# Editing an antibody Fv against a bacterial DUF2442 domain-containing protein

Target, DUF2442 domain-containing protein: MAKATYLNDFKVHIFFNDGVEKTVDLKNYIKSKKHPFFQSLKNIDEFKKFKIHKTLIWQTGADIAPEFLHDDL

Starting Fv, numbered sequentially along each chain: VH: EVQLVESGGGLVQPGGSLRLSCAASGFTFEPYFMNWVRQAPGKGLEWVGQILSKANNYTTHYAESVKGRFTISRDDSKNSLYLQMNSLKTEDTAVYYCARLAPFRRFLEDYWGQGTTVTVSS VL: DIVMTQTPLSLSVTPGQPASISCKSSQSLLEIDGSTYLNWVLQKPGQSPQRLIYEASKRDSGVPDRFSGSGSGTDFTLKISRVEAEDVGVYYCMQTTWPYTFGQGTKLEIK

In silico complex, binder last:
């Protein structure tokens, strides 16, 4: 994953290292997570603070399977 | 080399209190999340709780069985993790391990201490 | 909480023979993103627990390929294709969705 940009309403535009470029909607994913690492991310202001380390990561310890972002959304 | 060394275990009566320590060395302690896990005699492992990093305001989470009785804290200047246990019960008898949480590794502990034994008995 | 049930609880194996340990969860461990937060941990005698398998089937770094994990949903298996003396200890399955829970453990001994 080379670049990721927050758009709006839990949508993120992603550039993958293989040249794939897509917009993903993460609202349902974040809403479904029960682990405490994801609870603050239901707030957009906290969700927007993602960084890139091989995939989307947050300082709370949350991350998302890169295959899910690339193949399933 | 990564080391985690627990201490402070002992014999205590029901209703008593005990404070466990975990000394960390061989890695930069501050950014890591830390867990406490216990093992009752002849039983399996049980997660007790966790404490997050300074960047996460040292937020803590606890298993329901210990919530309200146990408090996890850390002192990053001493590379130390603590477990304050109050209102102890016989079912709290266990070997207590501290464990480091692997960053960005799907909540998997990557290093564990050797354990310290807590016995709660009349 | 998700209950993790291991079978057998004790296993005695001749060196060089295979071993198989079952772990069943009371709920599916499949996440919406296809991830399965099921791990296997080994505690050797007198040692700290060590990671073996994460995400049901992925070997942790340095784990020999004679160890393999499989399964999905609620039914999981750890296999050792040829047991060696160094494999003795207690094997735990562990789920890390929330809250974290372990199986009862399976003690592996050499005959």
């Amino acid at each position: 994953m080379a670049k990721a940009t927050y758009l709006n309403d839990f949508k993120v535009h992603i550039f993958f290292n293989d040249g794939v470029e897509k917009t993903v909607d993460l609202k349902n994913y974040i809403k479904s997570k029960k682990h405490p690492f994801f609870q603050s991310l239901k707030n957009i202001d906290e969700f927007k603070k993602f960084k890139i380390h091989k995939t989307l990561i947050w300082q709370t310890g949350a991350d998302i399977a890169p295959e899910f972002l690339h193949d399933d959304l | 080399e990564v080391q985690l060394v627990e201490s402070g275990g002992g014999l205590v009566q029901p209703g008593g209190s005990l404070r466990l320590s975990c000394a960390a060395s061989g890695f930069t302690f501050e950014p890591y999340f830390m867990n406490w896990v216990r093992q009752a005699p002849g039983k399996g492992l049980e997660w007790v709780g966790q404490i997050l990093s300074k960047a996460n305001n040292y937020t803590t989470h606890y298993a329901e069985s210990v919530k309200g009785r146990f408090t996890i804290s850390r002192d990053d200047s001493k590379n130390s993790l603590y477990l304050q246990m109050n209102s102890l019960k016989t079912e709290d008898t266990a070997v207590y391990y501290c464990a480091r949480l692997a960053p960005f590794r799907r909540f998997l502990e990557d290093y564990w201490g050797q354990g310290t034994t807590v016995t709660v008995s009349s | 909480d998700i209950v993790m049930t291991q079978t057998p609880l004790s296993l005695s194996v001749t060196p060089g023979q295979p071993a198989s340990i079952s772990c069943k969860s009371s709920q599916s461990l499949l996440e919406i993103d296809g991830s399965t937060y099921l791990n296997w941990v080994l505690q050797k005698p007198g040692q700290s627990p060590q990671r073996l398998i994460y995400e049901a089937s992925k070997r942790d770094s340095g784990v020999p390929d004679r160890f393999s994990g499989s399964g999905s949903g609620t039914d999981f298996t750890l296999k050792i294709s040829r047991v060696e003396a160094e494999d003795v200890g207690v094997y735990y399955c562990m789920q890390t969705t929330w809250p974290y829970t372990f199986g009862q453990g399976t003690k592996l001994e050499i005959k």

All structures and binding effects described here were computed, and none was measured.

## The heavy-chain loops, CDR-L1 and CDR-L3

The first mutant combined heavy-chain F33A and N56Q with light-chain I32M and A56L. Heavy-chain Phe33 had touched target Phe37, Thr60 and Gly61, and Asn56 had hydrogen-bonded to target Gln59's backbone. Light-chain Ile32 had met target Tyr29, while Ala56 had no steady partner. The mutant came out far ahead in the prediction and became the baseline. The pose shifted: Ala33 kept only target Phe37, Gln56 met Thr60, and Met32 spanned Asn28, Tyr29 and Phe68. Removing a bulky ring may have let the Fv settle, though no edit was isolated.

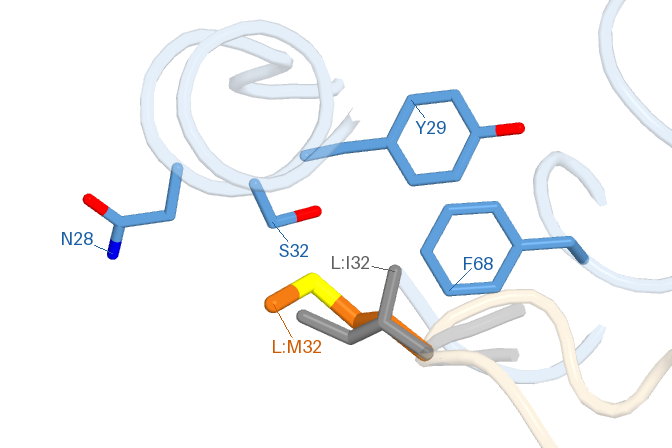
Light-chain I32M, old side chain gray and new orange, with target Asn28, Tyr29 and Phe68 in blue. In every panel, a dashed line is a polar contact in that particular model; the description keeps to bonds found in a majority of the models.

Light-chain W98S and Y100S replaced a tryptophan lying along target Lys34, His35 and Pro36 and a tyrosine hydrogen-bonded to His35. The pair was predicted to impair binding and was dropped. Ser98 only grazed that stretch and Ser100 lost contact. New contacts from neighbours apparently could not replace the rings.

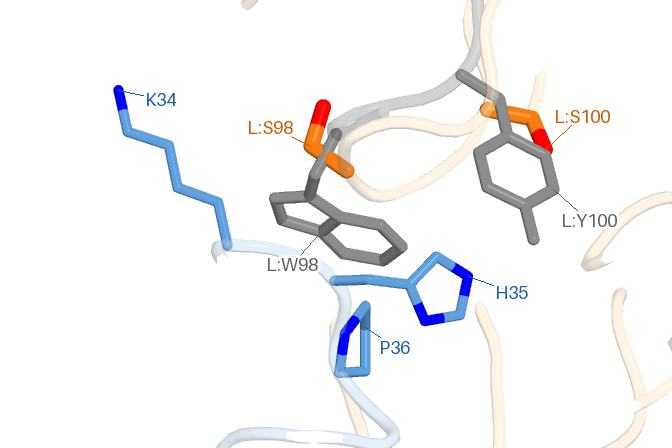
Light-chain W98S and Y100S with target Lys34, His35 and Pro36.

Heavy-chain P31E and L101F changed residues without steady target contacts. Binding became more likely, by the model, and both edits were kept. Glu31 brushed target Gln59, and Phe101 still had no partner. Heavy-chain Pro103 and Phe104 left target Gly61 for His35, suggesting an indirect effect on CDR-H3's shape.

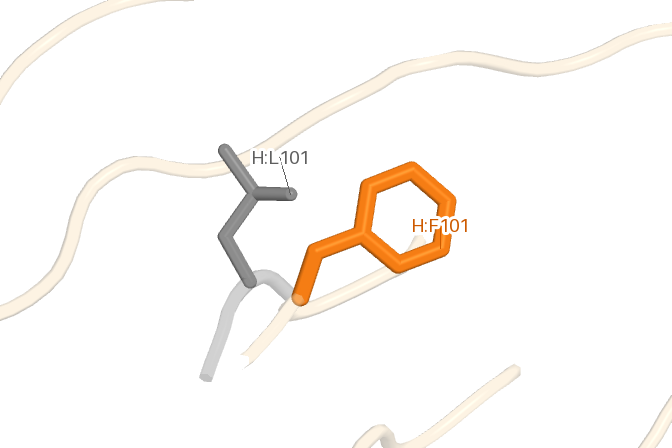
Heavy-chain L101F, with no target residue near enough to draw.

Next came heavy-chain Q56K and P103D with light-chain M32W and T97H. Gln56 had hydrogen-bonded to the target backbone at Pro36 and Phe37, and Pro103 had touched His35 and Phe37. Met32 had covered the target's Tyr29 patch, and Thr97 had grazed His35. This mutant fell far behind in the prediction and was discarded. It could not be placed reliably on the target, so no contacts explained the result.

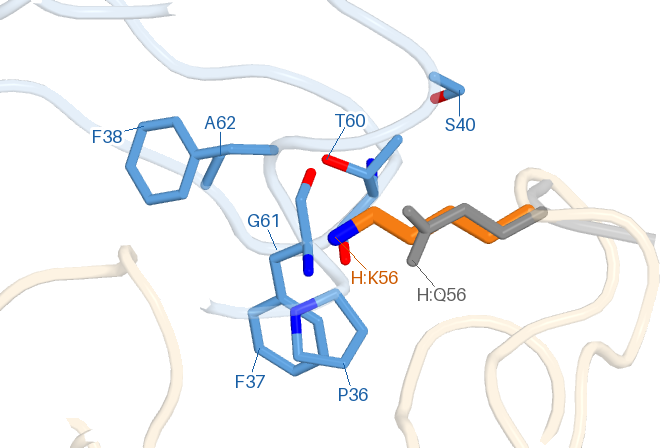
Heavy-chain Q56K, overlaid on the baseline pose, with target Pro36, Phe37 and Thr60.

## CDR-H3 and CDR-L1

Heavy-chain P103A and light-chain D33L replaced the proline against target His35 and Phe37 and an aspartate that hydrogen-bonded to target Tyr29 and paired with Lys33. Predicted binding was greatly impaired, and the baseline stood. Ala103 retained only Phe37, while Leu33 touched target Tyr29 and Leu73. Leucine's side chain can form neither polar bond, which probably contributed.

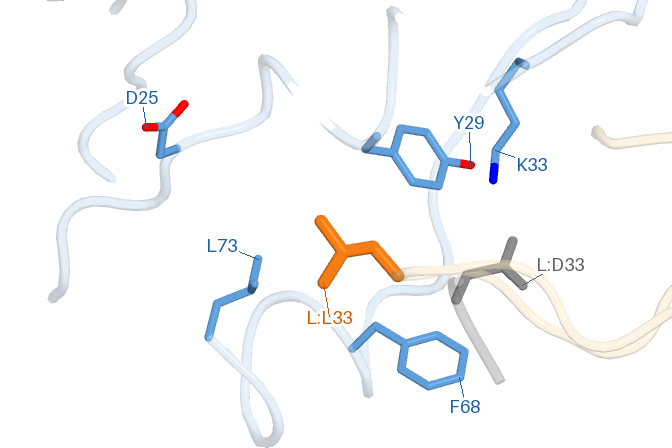
Light-chain D33L with target Tyr29, Lys33, Phe68 and Leu73.

Another mutant joined heavy-chain Q56V, P103K and F104T to light-chain E31Q. Gln56 had bonded to the target backbone, Pro103 and Phe104 had rested against target His35 and Phe37, and Glu31 had formed a salt bridge with Lys33. It was far less likely to bind, by the model, and was set aside. Val56 kept only target Thr60, Thr104 hydrogen-bonded to Asp63, and Lys103 and Gln31 made faint contact. Lost ring packing and charge pairing were plausible causes.

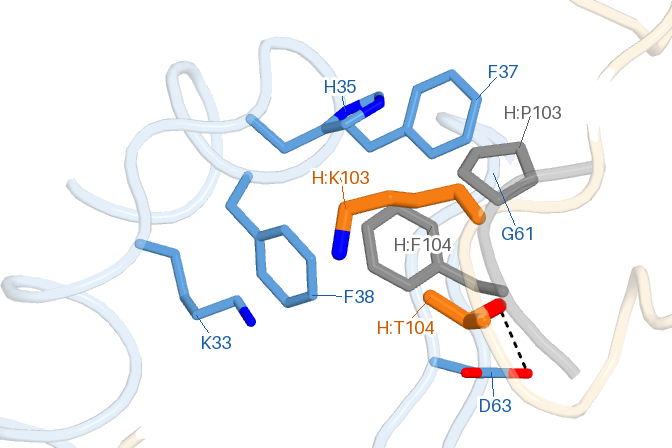
Heavy-chain F104T and P103K with target His35, Phe37, Phe38 and Asp63.

Heavy-chain F104G and light-chain M32G altered the phenylalanine against target His35, Phe37 and Phe38 and the methionine against Asn28, Tyr29 and Phe68. The prediction put this pair far behind, so neither was kept. Gly104 made a backbone hydrogen bond with target Gly61, and Gly32 scarcely reached Phe68. Glycine probably left both aromatic patches uncovered and loosened the loops.

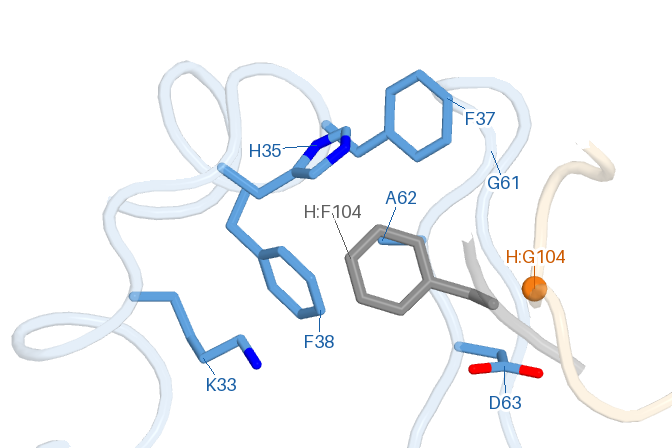
Heavy-chain F104G with target His35, Phe37, Phe38 and Gly61.

Light-chain S35I and T97V replaced a serine with no steady partner and a threonine grazing target His35. They were predicted to improve binding and entered the baseline. Ile35 just reached target Ala65, and Val97 still only grazed His35. Such marginal contacts did not explain the gain.

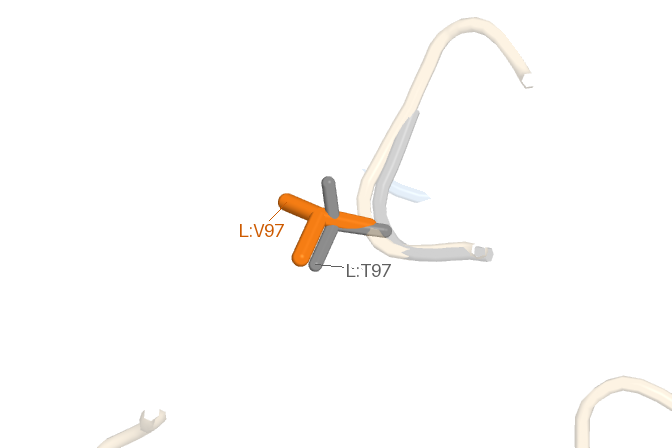
Light-chain T97V, with no target residue near enough to draw.

## CDR-H2 and the surrounding loops

Heavy-chain Q56N and F107Y came with light-chain M32I and W98D. Gln56 had bonded to target Pro36's backbone, and Phe107 had lacked a partner. Met32 had touched target Asn28 and Tyr29, and Trp98 had spanned Lys34 to Pro36. The mutant came out behind in the prediction and was dropped. Asn56 bonded to target Thr60's backbone instead, Tyr107 met Gly61, Ile32 kept only Tyr29, and Asp98 kept only Lys34. Reduced coverage by the light chain may have outweighed the new contacts.

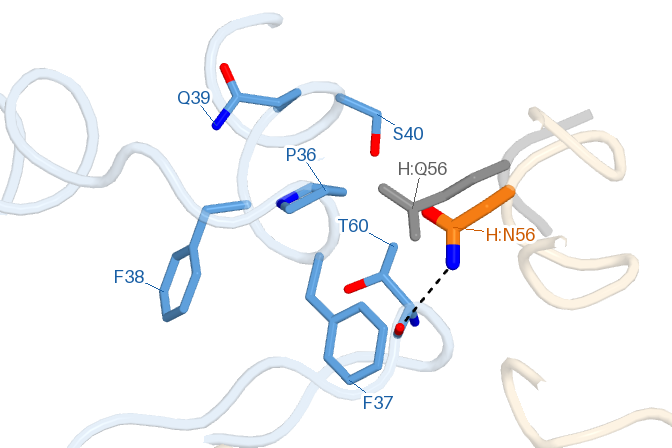
Heavy-chain Q56N with target Pro36, Phe37 and Thr60.

Heavy-chain Q56N was then combined with heavy-chain F101L and light-chain M32L and L56A. Gln56 and Met32 had the partners just described, while Phe101 and Leu56 had none. By the model, binding became much less likely, and the baseline held. Asn56 again bonded to target Thr60, and Leu32 touched Tyr29 and Ser32. Heavy-chain Phe107 replaced Pro103 against target His35 and Phe37, consistent with position 101 shaping CDR-H3.

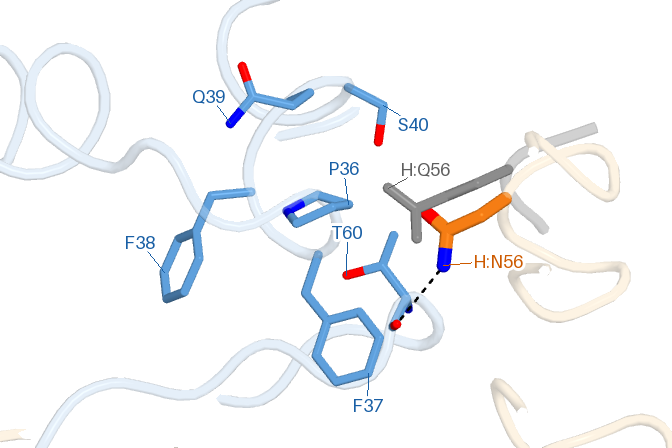
Heavy-chain Q56N beside target Pro36 through Ser40 and Thr60.

Heavy-chain Q50K and Q56T replaced one glutamine that brushed target Pro36 and another bonded to its backbone. These edits were predicted to impair binding and were not retained. Lys50 met target Phe37, while Thr56 touched Thr60 without the hydrogen bond. Threonine was perhaps too short to reach Pro36.

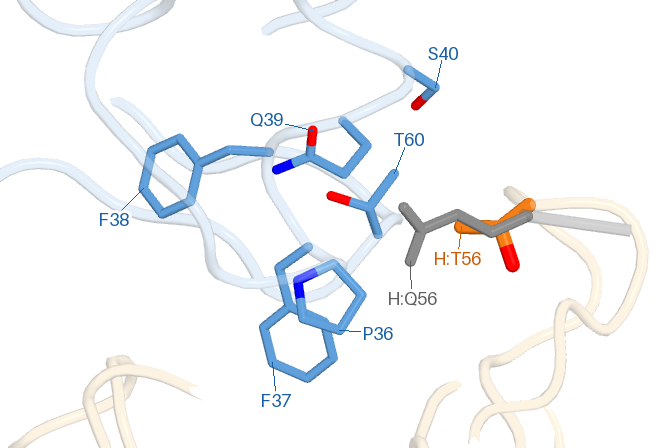
Heavy-chain Q56T with target Pro36, Phe37 and Thr60.

## CDR-H2 and the charged contacts

Heavy-chain E31V, S53R, R105D and R106Q followed. Glu31 and Ser53 had grazed target Gln59, Arg105 had paired with target Glu67, and Arg106 had engaged Ile57, Trp58, Gly61 and Asp63. The mutant landed far behind in the prediction and was discarded. Arg53 gained hydrogen bonds to the target backbone at Gln59 and Thr60, but Val31 and Gln106 had no steady partners. Asp105 sat near target Asp63, where like charges probably repelled.

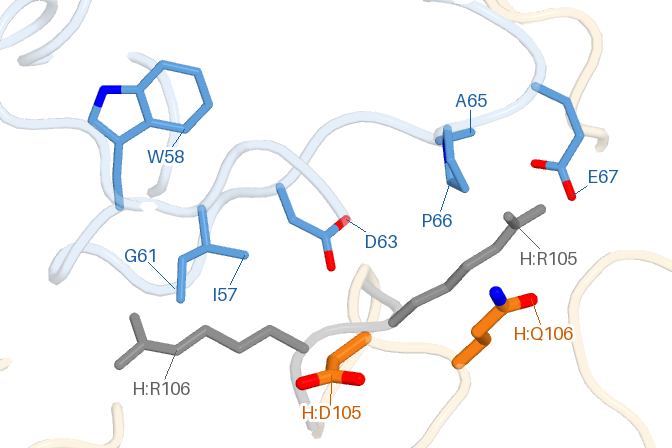
Heavy-chain R105D and R106Q with target Ile57, Trp58, Asp63 and Glu67.

Heavy-chain A55F, Q56L and R105F accompanied light-chain E31A. The old residues had engaged target Gln59, Pro36, Glu67 and Lys33, respectively. A large impairment of binding was predicted, leaving the baseline unchanged. Phe55 stayed on target Gln59, Leu56 met Phe37 and Thr60, Phe105 reached target Thr55 and Pro66, and Ala31 lost contact. Hydrophobic contact seemed a poor exchange for salt bridges and hydrogen bonding.

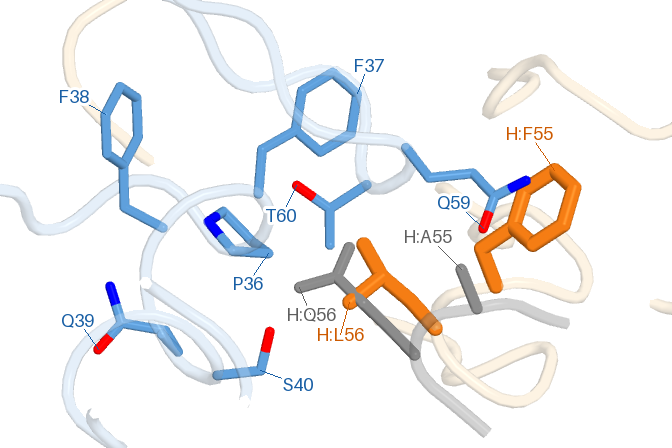
Heavy-chain Q56L and A55F with target Phe37, Gln59 and Thr60.

Heavy-chain Q56N and R106I changed the side chains bonded to the target backbone at Pro36 and Trp58. The pair made binding less likely, by the model, and was dropped. Asn56 switched its bond to target Thr60, while Ile106 kept Ile57 and Asp63 but lost Trp58 and Gly61. Long hydrogen-bond donors may have suited both sites better.

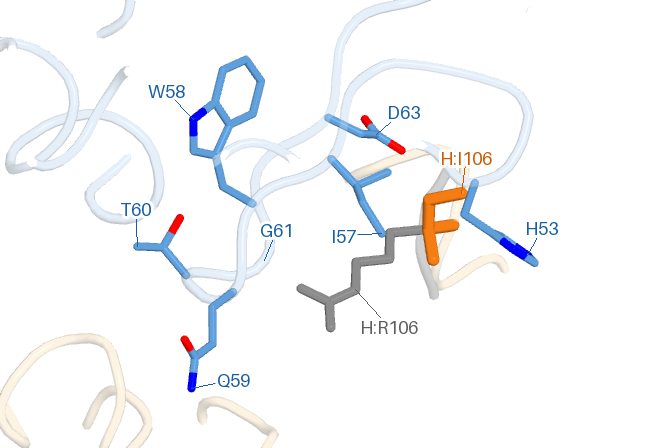
Heavy-chain R106I with target Ile57, Trp58, Gly61 and Asp63.

Heavy-chain L52D and light-chain Y37D replaced a leucine against target Pro36 and Phe37 and a tyrosine hydrogen-bonded to target Lys33. This mutant came out behind in the prediction and was not kept. Asp52 only skimmed Pro36, Asp37 lost contact, and light-chain Asp33 lost its salt bridge to Lys33. Aspartate was probably too polar for the first site and too short for the second.

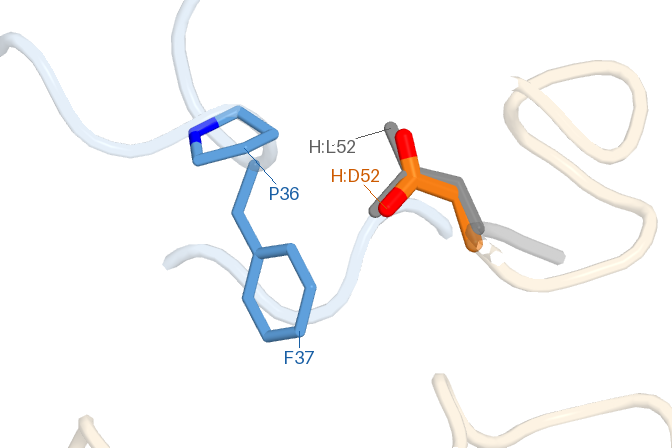
Heavy-chain L52D with target Pro36 and Phe37.

## The whole interface

The best design carried heavy-chain P31E, F33A, N56Q and L101F with light-chain I32M, S35I, A56L and T97V. It came out far ahead of the start in the prediction, with a confidently modelled interface.

Final sequence: VH: EVQLVESGGGLVQPGGSLRLSCAASGFTFEEYAMNWVRQAPGKGLEWVGQILSKAQNYTTHYAESVKGRFTISRDDSKNSLYLQMNSLKTEDTAVYYCARFAPFRRFLEDYWGQGTTVTVSS VL: DIVMTQTPLSLSVTPGQPASISCKSSQSLLEMDGITYLNWVLQKPGQSPQRLIYELSKRDSGVPDRFSGSGSGTDFTLKISRVEAEDVGVYYCMQTVWPYTFGQGTKLEIK

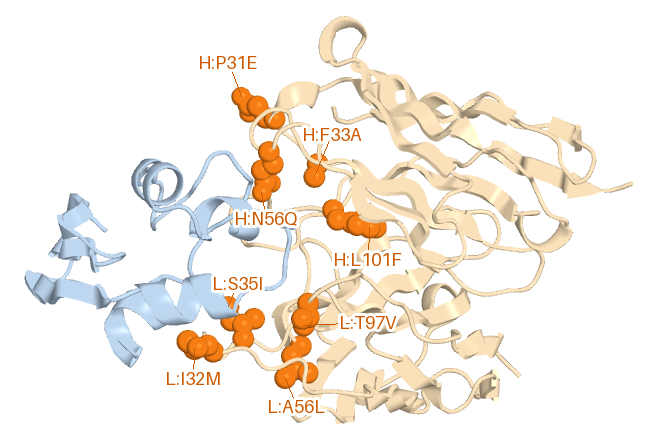
The final complex, target pale blue and binder pale orange, with changed side chains as orange spheres.

Because edits always came in groups, the preferences at single positions remained inferences. Around target His35 to Phe38, the predictions favored nonpolar and aromatic side chains: heavy-chain Leu52, Pro103 and Phe104, and light-chain Trp98 and Tyr100. They also favored designs with a small heavy-chain Ala33, heavy-chain Gln56 reaching the target backbone, flexible light-chain Met32 over target Asn28 and Tyr29, and heavy-chain Phe101, perhaps as loop support.

The favored charges complemented the target's. Light-chain Glu31 and Asp33, helped by Tyr37, surrounded target Lys33, while heavy-chain Arg105 and Arg106 lay by target Glu67 and Asp63. The predictions disfavored combinations that shrank the rings covering target His35, put acids near target Asp63 or Pro36, or traded salt bridges and hydrogen bonds for hydrophobic bulk.